The target is a DUF1127 domain-containing protein from Rhodobacterales.

Target sequence: MAYYNDVAQRSDLVERILGTAARLFEAAAERRAQQRIYRTTLTELNALSNRELADLGLHRSELKRVAWESAQDVAA

Starting nanobody, numbered sequentially along the chain: QVQLQESGGGLVQAGGSLRLSCAASGNLENVIFDGWYRQAPGKEREFVASITRLGSTNYADSVKGRFTISRDNAKNTVYLQMNSLKPEDTAVYYCAVLILSLTGKAGLYHYWGQGTQVTVSS

Co-folded model of the target and the binder:
Amino acid sequence: MAYYNDVAQRSDLVERILGTAARLFEAAAERRAQQRIYRTTLTELNALSNRELADLGLHRSELKRVAWESAQDVAA
Amino acid sequence: QVQLQESGGGLVQAGGSLRLSCAASGNLENVIFDGWYRQAPGKEREFVASITRLGSTNYADSVKGRFTISRDNAKNTVYLQMNSLKPEDTAVYYCAVLILSLTGKAGLYHYWGQGTQVTVSS
Repeated sequence: MAYYNDVAQRSDLVERILGTAARLFEAAAERRAQQRIYRTTLTELNALSNRELADLGLHRSELKRVAWESAQDVAA
Repeated sequence: QVQLQESGGGLVQAGGSLRLSCAASGNLENVIFDGWYRQAPGKEREFVASITRLGSTNYADSVKGRFTISRDNAKNTVYLQMNSLKPEDTAVYYCAVLILSLTGKAGLYHYWGQGTQVTVSS
């Protein structure tokens, strides 16, 4: 995201439009990051053996839910 | 990268209660879940409870109905409320966090605290 420096002659409308576009790009980037986290977490958990999962207190049937929940807690 | 500090352990009579705390600090990467594990002398470490960031919990059969895991997300602190304690619950209790790291070598990383002793006398 870029700061808008001394373009004091732009209208308030133009500034609001650019701010909205920046927020939309940030939201889209966040969604892509969430998907990356979900897929990678699920891949890594699925690669563990049943013994390794049991040592973590997990059953293979819950891995999608756990991966999905971890992806919803993406830091800003 | 992640540092965990347990507290709240001690000596308690059977039937009593203790509340363990685990404060996490360090890297803010993606936490998959927080958990509690315990190890009694001469035994393998065993799973006790886990909680995800959205609050989904899981418990070992031996502690269901007696122990409750909870999380204060604002404080990055996980709690284990232990009620109706039995001598069989005597162990060193460890908190742990499982994270996904996407920086450097991507993968799952499991961090452990130093442990806190819980002793339940009859």

All structures and effects described here are computed, with each outcome resting on how a modelled interface is rated rather than on a measurement.

## Candidate 1: L98I+L100D

In the binder's CDR3, Leu98 grazes target Leu45 and Leu56, while Leu100 packs against target Ile37, Thr40 and Thr41. The binder with L98I+L100D is predicted to fall far short of its parent, the starting design. No reliable pose emerges. Aspartate probably suits this weakly polar patch poorly, though the isoleucine may share the blame.

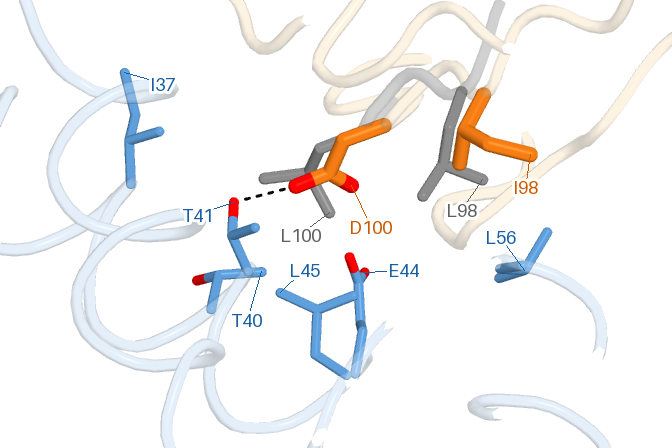
L98I+L100D near target Ile37, Thr40, Thr41 and Leu45, with old side chains gray, new ones orange and target residues blue. Here and below, any dashes link polar atoms that lie close in one sampled model; some don't hold up in repeat predictions, and the text doesn't count them.

## Candidate 2: R53P+S56T

In CDR2, Arg53 forms a salt bridge with target Asp73, and Ser56 hydrogen-bonds to target Arg65 and Glu69. The R53P+S56T variant seems, in the model, to bind more strongly and becomes the parent. Pro53 rests against Asp73, Thr56 keeps the Glu69 bond, and binder Leu54 gains target Trp68, while binder Asn58 loses its bond to target Glu62. Proline and threonine both restrict the backbone, so a better-organized loop may outweigh the lost polar contacts.

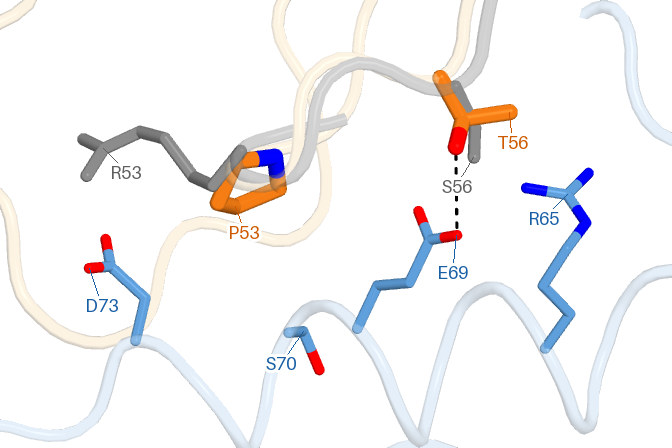
R53P+S56T beside target Arg65, Glu69 and Asp73.

## Candidate 3: N30G+L100K

Asn30 of CDR1 lies against target Ile37, which Leu100 also covers along with Thr40 and Thr41. N30G+L100K makes predicted binding much weaker. Lys100 forms a salt bridge with target Glu44, and the binder's Gly107 backbone bonds to the same residue. However, both mutated positions leave Ile37, and binder Leu102 loses target Arg36 and Thr40. The new polar contacts apparently cannot repay the lost packing.

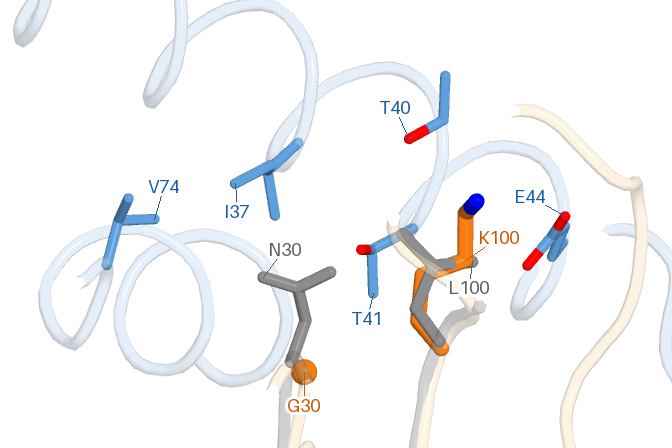
N30G+L100K with target Ile37, Thr40, Thr41 and Glu44.

## Candidate 4: F33L+H110L

Phe33 of CDR1 packs against target Leu58, and His110 of CDR3 only brushes target Leu56. With F33L+H110L in the sequence, affinity is expected to be about unchanged, and the parent stays. Leu33 keeps the Leu58 contact, and Leu110 settles onto Leu56. Both mutations may be neutral, or a gain from one may offset a loss from the other.

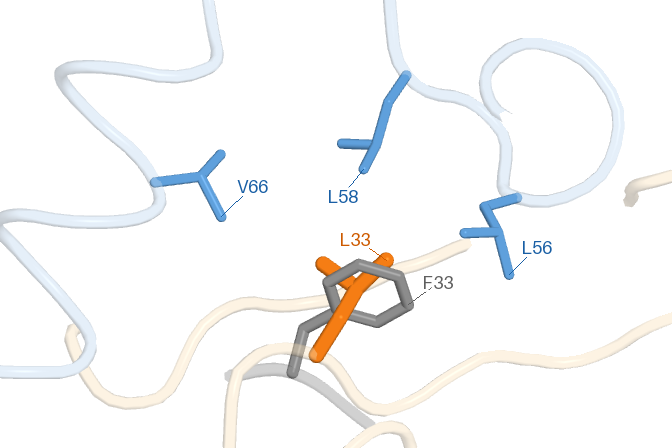
F33L near target Leu56, Leu58 and Val66.

## Candidate 5: F33V+L108Y

Phe33 contacts target Leu58, while Leu108 of CDR3 sits against target Glu44 and Leu45. Put simply, F33V+L108Y makes the modelled binder stick far less tightly. Its placement is too uncertain to read contacts from. Valine may be too short to reach Leu58, or tyrosine too bulky for the space that Leu108 fills.

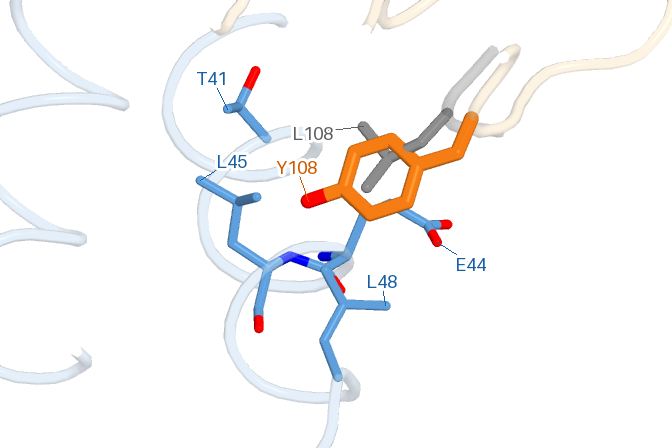
L108Y beside target Thr41, Glu44, Leu45 and Leu48.

## Candidate 6: L100G+L102V

Two CDR3 leucines share a stretch of target helix, Leu100 covering Ile37, Thr40 and Thr41, and Leu102 covering Arg36, Ile37 and Thr40. The binder with L100G+L102V is predicted to underperform the parent. Gly100 barely reaches target Glu44, Val102 has no lasting contact, and binder Ile32 slips off target Ser70. New hydrogen bonds, from binder Asn30 and the Val31 backbone to Ser70 and from binder Ser101 to Glu44, seem not to replace the lost nonpolar surface.

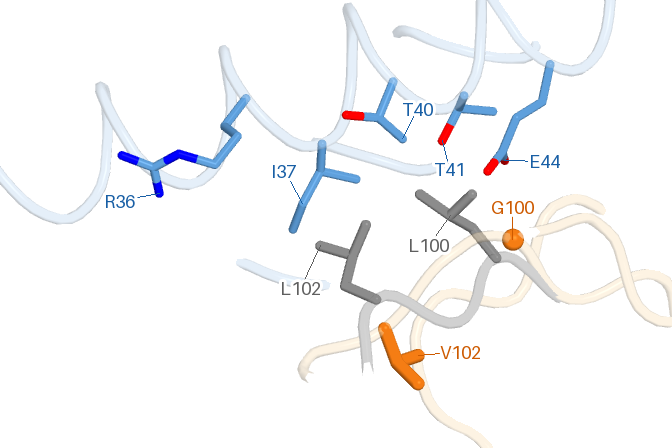
L100G+L102V along target Arg36, Ile37, Thr40 and Thr41.

## Candidate 7: I32R+L98D

Ile32 of CDR1 packs between target Thr41 and Ser70, and Leu98 lightly touches target Leu45 and Leu56. The I32R+L98D variant appears in the prediction to bind much less strongly than the parent. No dependable complex is found. Both mutations put charge where a hydrocarbon side chain lay, and stripping water from either charged group is likely to be costly.

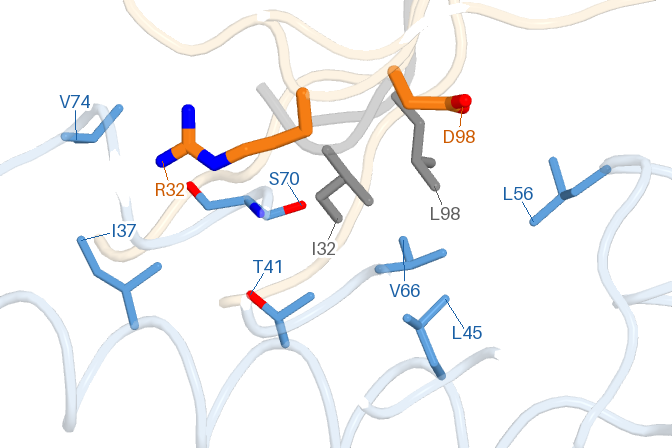
I32R+L98D among target Thr41, Leu45, Leu56 and Ser70.

## Candidate 8: N30I+L54H

Asn30 touches target Ile37, and Leu54 of CDR2 lies across target Trp68, Glu69 and Gln72. N30I+L54H greatly weakens computed binding. Ile30 keeps the Ile37 contact. His54 retains Glu69 and Gln72 and hydrogen-bonds to the Glu69 backbone, but it leaves Trp68, while binder Leu102 loses target Thr40. Giving up the tryptophan is a plausible cause, although the pair does not isolate it.

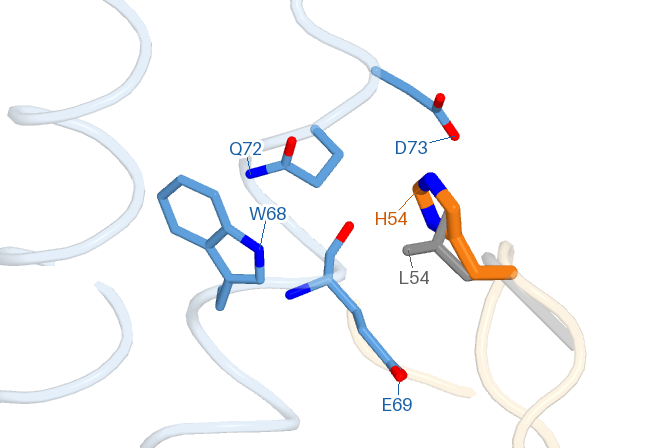
L54H against target Trp68, Glu69 and Gln72.

## Candidate 9: I32L+N58L

Ile32 meets target Thr41 and Ser70, while Asn58 of CDR2 hydrogen-bonds to the backbone of target Gly57. Once I32L+N58L is in place, predicted affinity is far lower. The model cannot position the binder with confidence. Leucine cannot make the asparagine's hydrogen bond, and at position 32 its different branching may spoil a close fit.

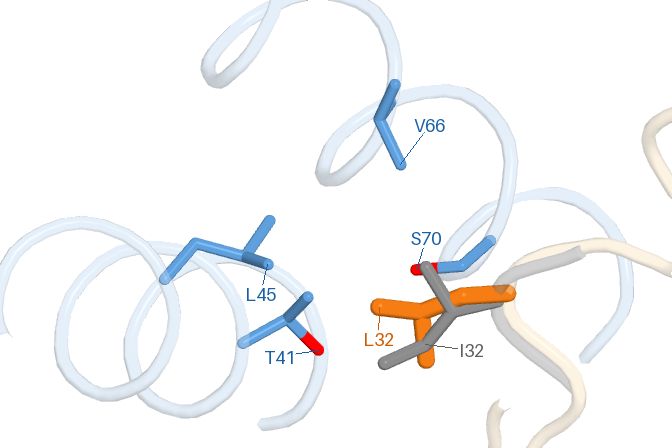
I32L near target Thr41, Leu45, Val66 and Ser70.

## Candidate 10: L100M+L108F

Leu100 rests on target Ile37, Thr40 and Thr41, and Leu108 on target Glu44 and Leu45. In short, L100M+L108F is expected to loosen the binder's hold greatly. No trustworthy pose results. Both replacements are hydrophobic, which suggests that at least one of these sites also selects for size and shape.

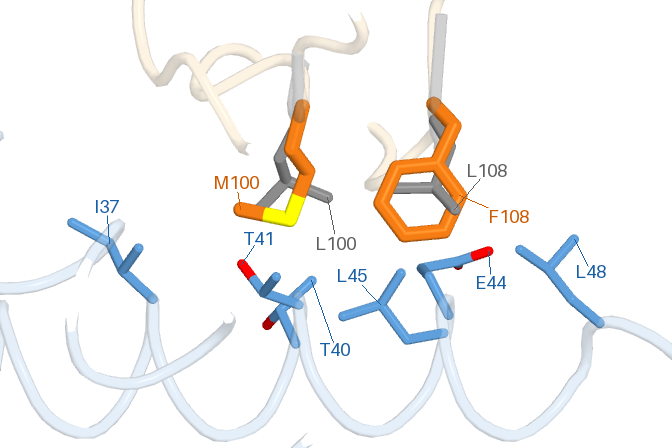
L100M+L108F along the target helix bearing Ile37, Thr41, Glu44 and Leu45.

## Candidate 11: N58L

This mutation, now on its own, replaces the asparagine that bonds to the backbone of target Gly57. The binder with N58L is computed to bind less well than the parent. The new leucine packs against target Glu62, probably a poor trade for a hydrogen bond. The loss is smaller than in candidate 9, implying that I32L adds harm of its own there.

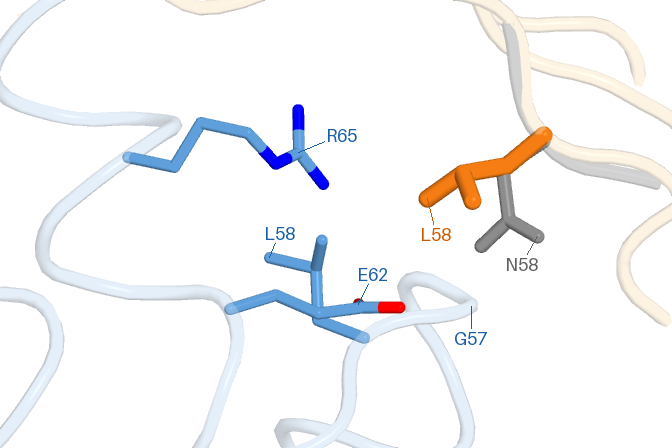
N58L near target Gly57, Glu62 and Arg65.

## Candidate 12: L54K

Leu54 spans target Trp68, Glu69 and Gln72. According to the model, the L54K variant binds far less strongly than the parent. Lys54 touches only Glu69, and forms no salt bridge with it. Elsewhere, the binder's framework Glu44 loses its salt bridge to target Arg51, and binder Leu102 leaves target Arg36. Like histidine, lysine gives up Trp68, which supports a need for nonpolar packing here.

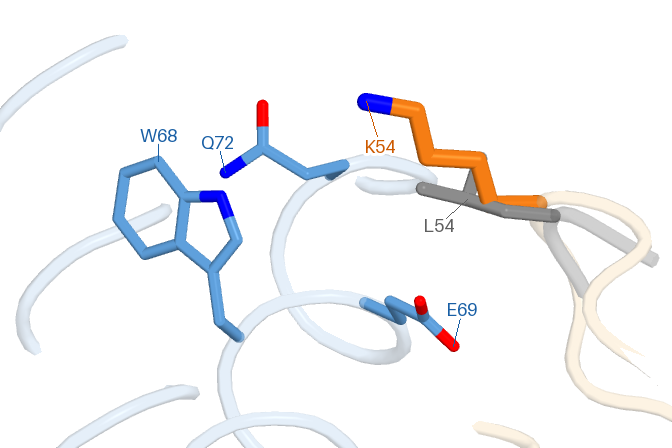
L54K beside target Trp68, Glu69 and Gln72.

## Candidate 13: G55D

Gly55 in CDR2 has no persistent contact with the target. G55D makes predicted binding much weaker. No convincing pose is obtained, and direct contacts do not explain the loss. Glycine allows backbone angles that other residues resist, so it may support the turn that presents Leu54.

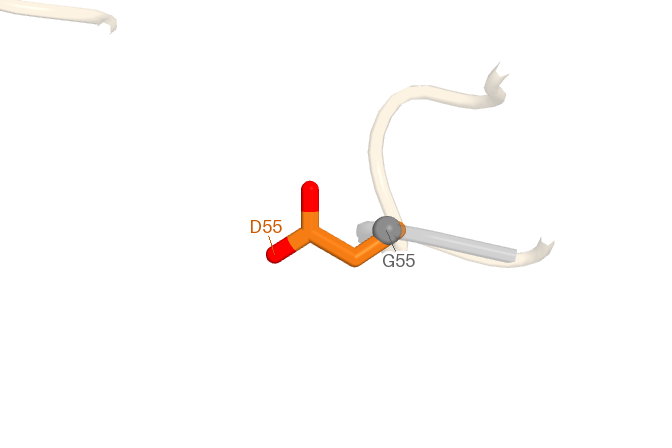
G55D laid onto the parent's pose, with no target residue close enough to draw.

## Candidate 14: L108S

Leu108 packs against target Glu44 and Leu45. With L108S in the sequence, expected affinity drops sharply. The binder has no well-defined placement. Serine is small and polar, whereas the tyrosine and phenylalanine in earlier unsuccessful pairs are large, so the site probably favors a medium-sized aliphatic side chain.

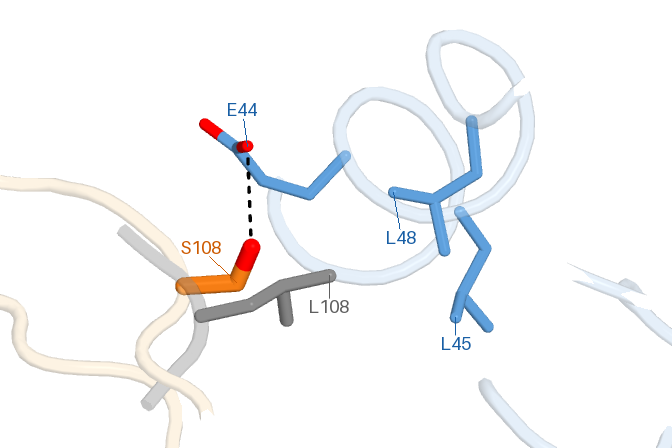
L108S facing target Glu44, Leu45 and Leu48.

## Candidate 15: Y109V

Tyr109 of CDR3 makes no steady contact with the target. Put simply, Y109V makes the binder stick more tightly in the model, and this candidate becomes the parent. Val109 also stays clear of the target, while binder Leu100 loses target Ile37 and binder Leu102 stops packing against target Arg36 and Thr40. The contacts do not account for the gain, which may come from a change in how the loop sits.

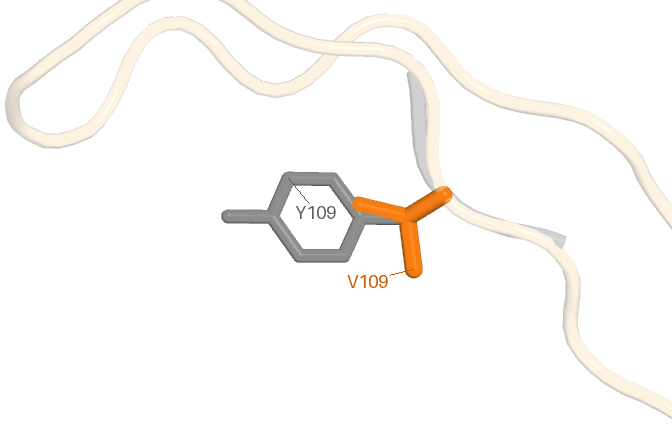
Y109V, with no target residue near enough to be shown.

## Candidate 16: T56R

Thr56 of CDR2 hydrogen-bonds to target Glu69. The binder with T56R is predicted to underperform its parent. Arg56 forms a salt bridge with Glu69 but also lies against target Arg65. Repulsion between the arginines probably offsets the attraction, a problem that neither serine nor threonine poses.

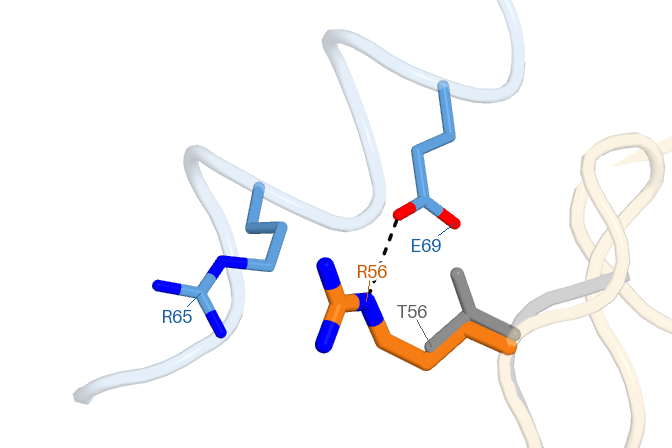
T56R beside target Arg65 and Glu69.

## Candidate 17: L102E

In this parent, Leu102 only skims target Arg36, Ile37 and Thr40. The L102E variant seems, by computation, to bind about as strongly as the parent, which is retained. Glu102 forms a salt bridge with Arg36, while binder Leu100 loses target Thr41. The two effects may cancel, or this peripheral position may simply matter little.

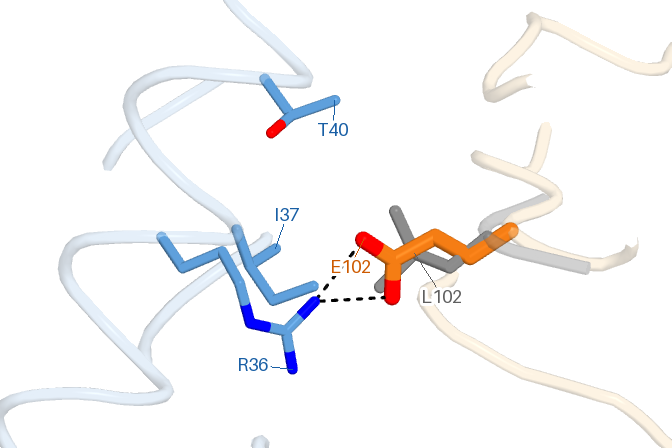
L102E near target Arg36, Ile37 and Thr40.

## Candidate 18: I32F+L100Y

Ile32 packs against target Thr41 and Ser70, and Leu100 against target Thr40 and Thr41. I32F+L100Y weakens modelled binding by a wide margin. No credible pose remains. Both positions border Thr41, so two aromatic rings may overcrowd the area, though either alone could be responsible.

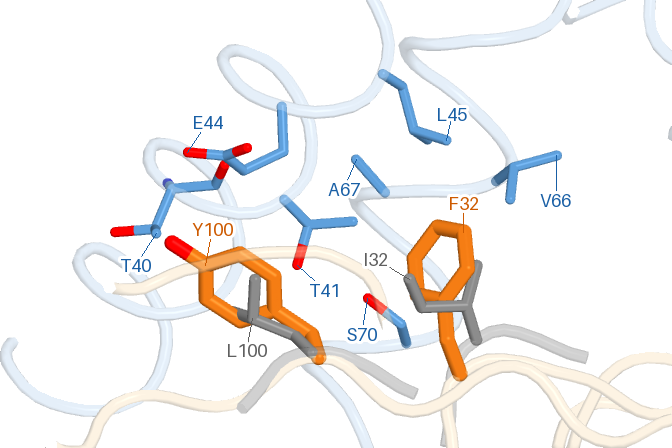
I32F+L100Y laid onto the parent's pose, near target Thr40, Thr41 and Ser70.

## Candidate 19: E29L+H110L

Glu29 of CDR1 has no regular target contact, and His110 lightly touches target Leu56. Once E29L+H110L is in the sequence, predicted affinity is higher, and both mutations are kept. Leu110 packs against Leu56, a natural hydrophobic pairing, while Leu29 remains out of contact. H110L brings no net gain alongside F33L in candidate 4, so an indirect contribution from E29L cannot be excluded.

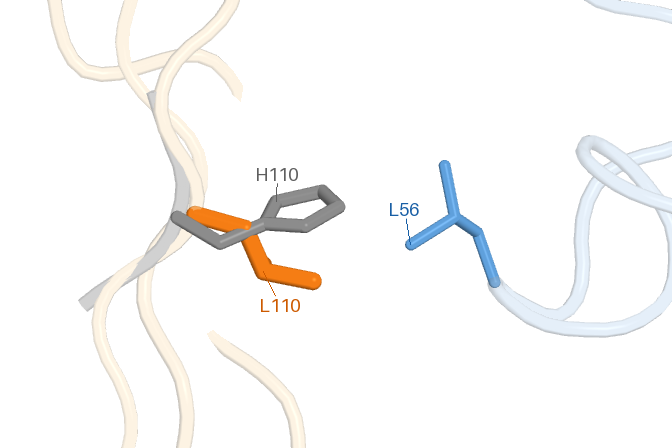
H110L beside target Leu56.

## What the target wants

Candidate 19 is the best design overall. It carries E29L+R53P+S56T+Y109V+H110L and is predicted to bind far better than the starting nanobody, with a confidently modelled interface.

Final sequence: QVQLQESGGGLVQAGGSLRLSCAASGNLLNVIFDGWYRQAPGKEREFVASITPLGTTNYADSVKGRFTISRDNAKNTVYLQMNSLKPEDTAVYYCAVLILSLTGKAGLVLYWGQGTQVTVSS

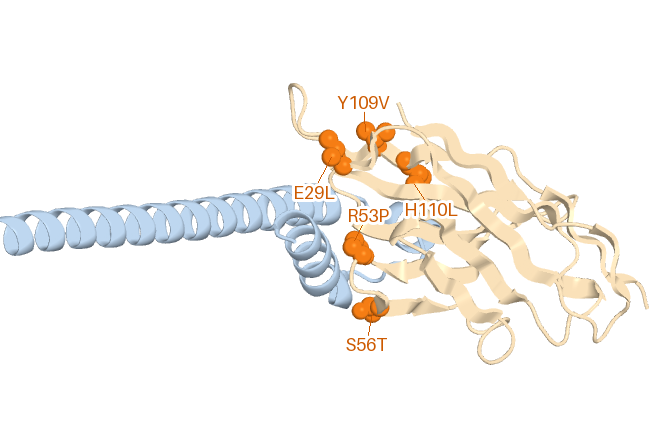
The final complex, with the target pale blue, the binder pale orange and side chains that differ from the start as orange spheres.

The predictions favor closely fitted aliphatic side chains against the target's helices. Single mutations give the clearest support to binder Leu54, on target Trp68, Glu69 and Gln72, and binder Leu108, on target Glu44, Leu45 and Leu48. Binder Ile32 and Leu100, which meet at target Thr41, also seem worth preserving, although they are only ever changed in pairs.

The target loop from Leu56 to Leu58 appears to want nonpolar cover and partners for its backbone. Binder Phe33, Phe47 and Leu110 supply cover, while binder Tyr37 and Asn58 hydrogen-bond to the backbone of target Leu56 and Gly57. Nearby, small hydroxyl-bearing residues, binder Thr52 and Thr56, suit target Glu69, and binder Glu44 pairs with target Arg51. Away from direct contact, the predictions favor keeping Gly55 and placing valine at 109, while position 102 accepts either leucine or glutamate.

They disfavor charged residues at binder positions 32, 54, 98 and 100, aromatic rings at 32, 100 and 108, and a positive charge beside target Arg65. None of the added salt bridges brings a predicted gain, so maintaining fitted packing looks a better guide than adding charge pairs.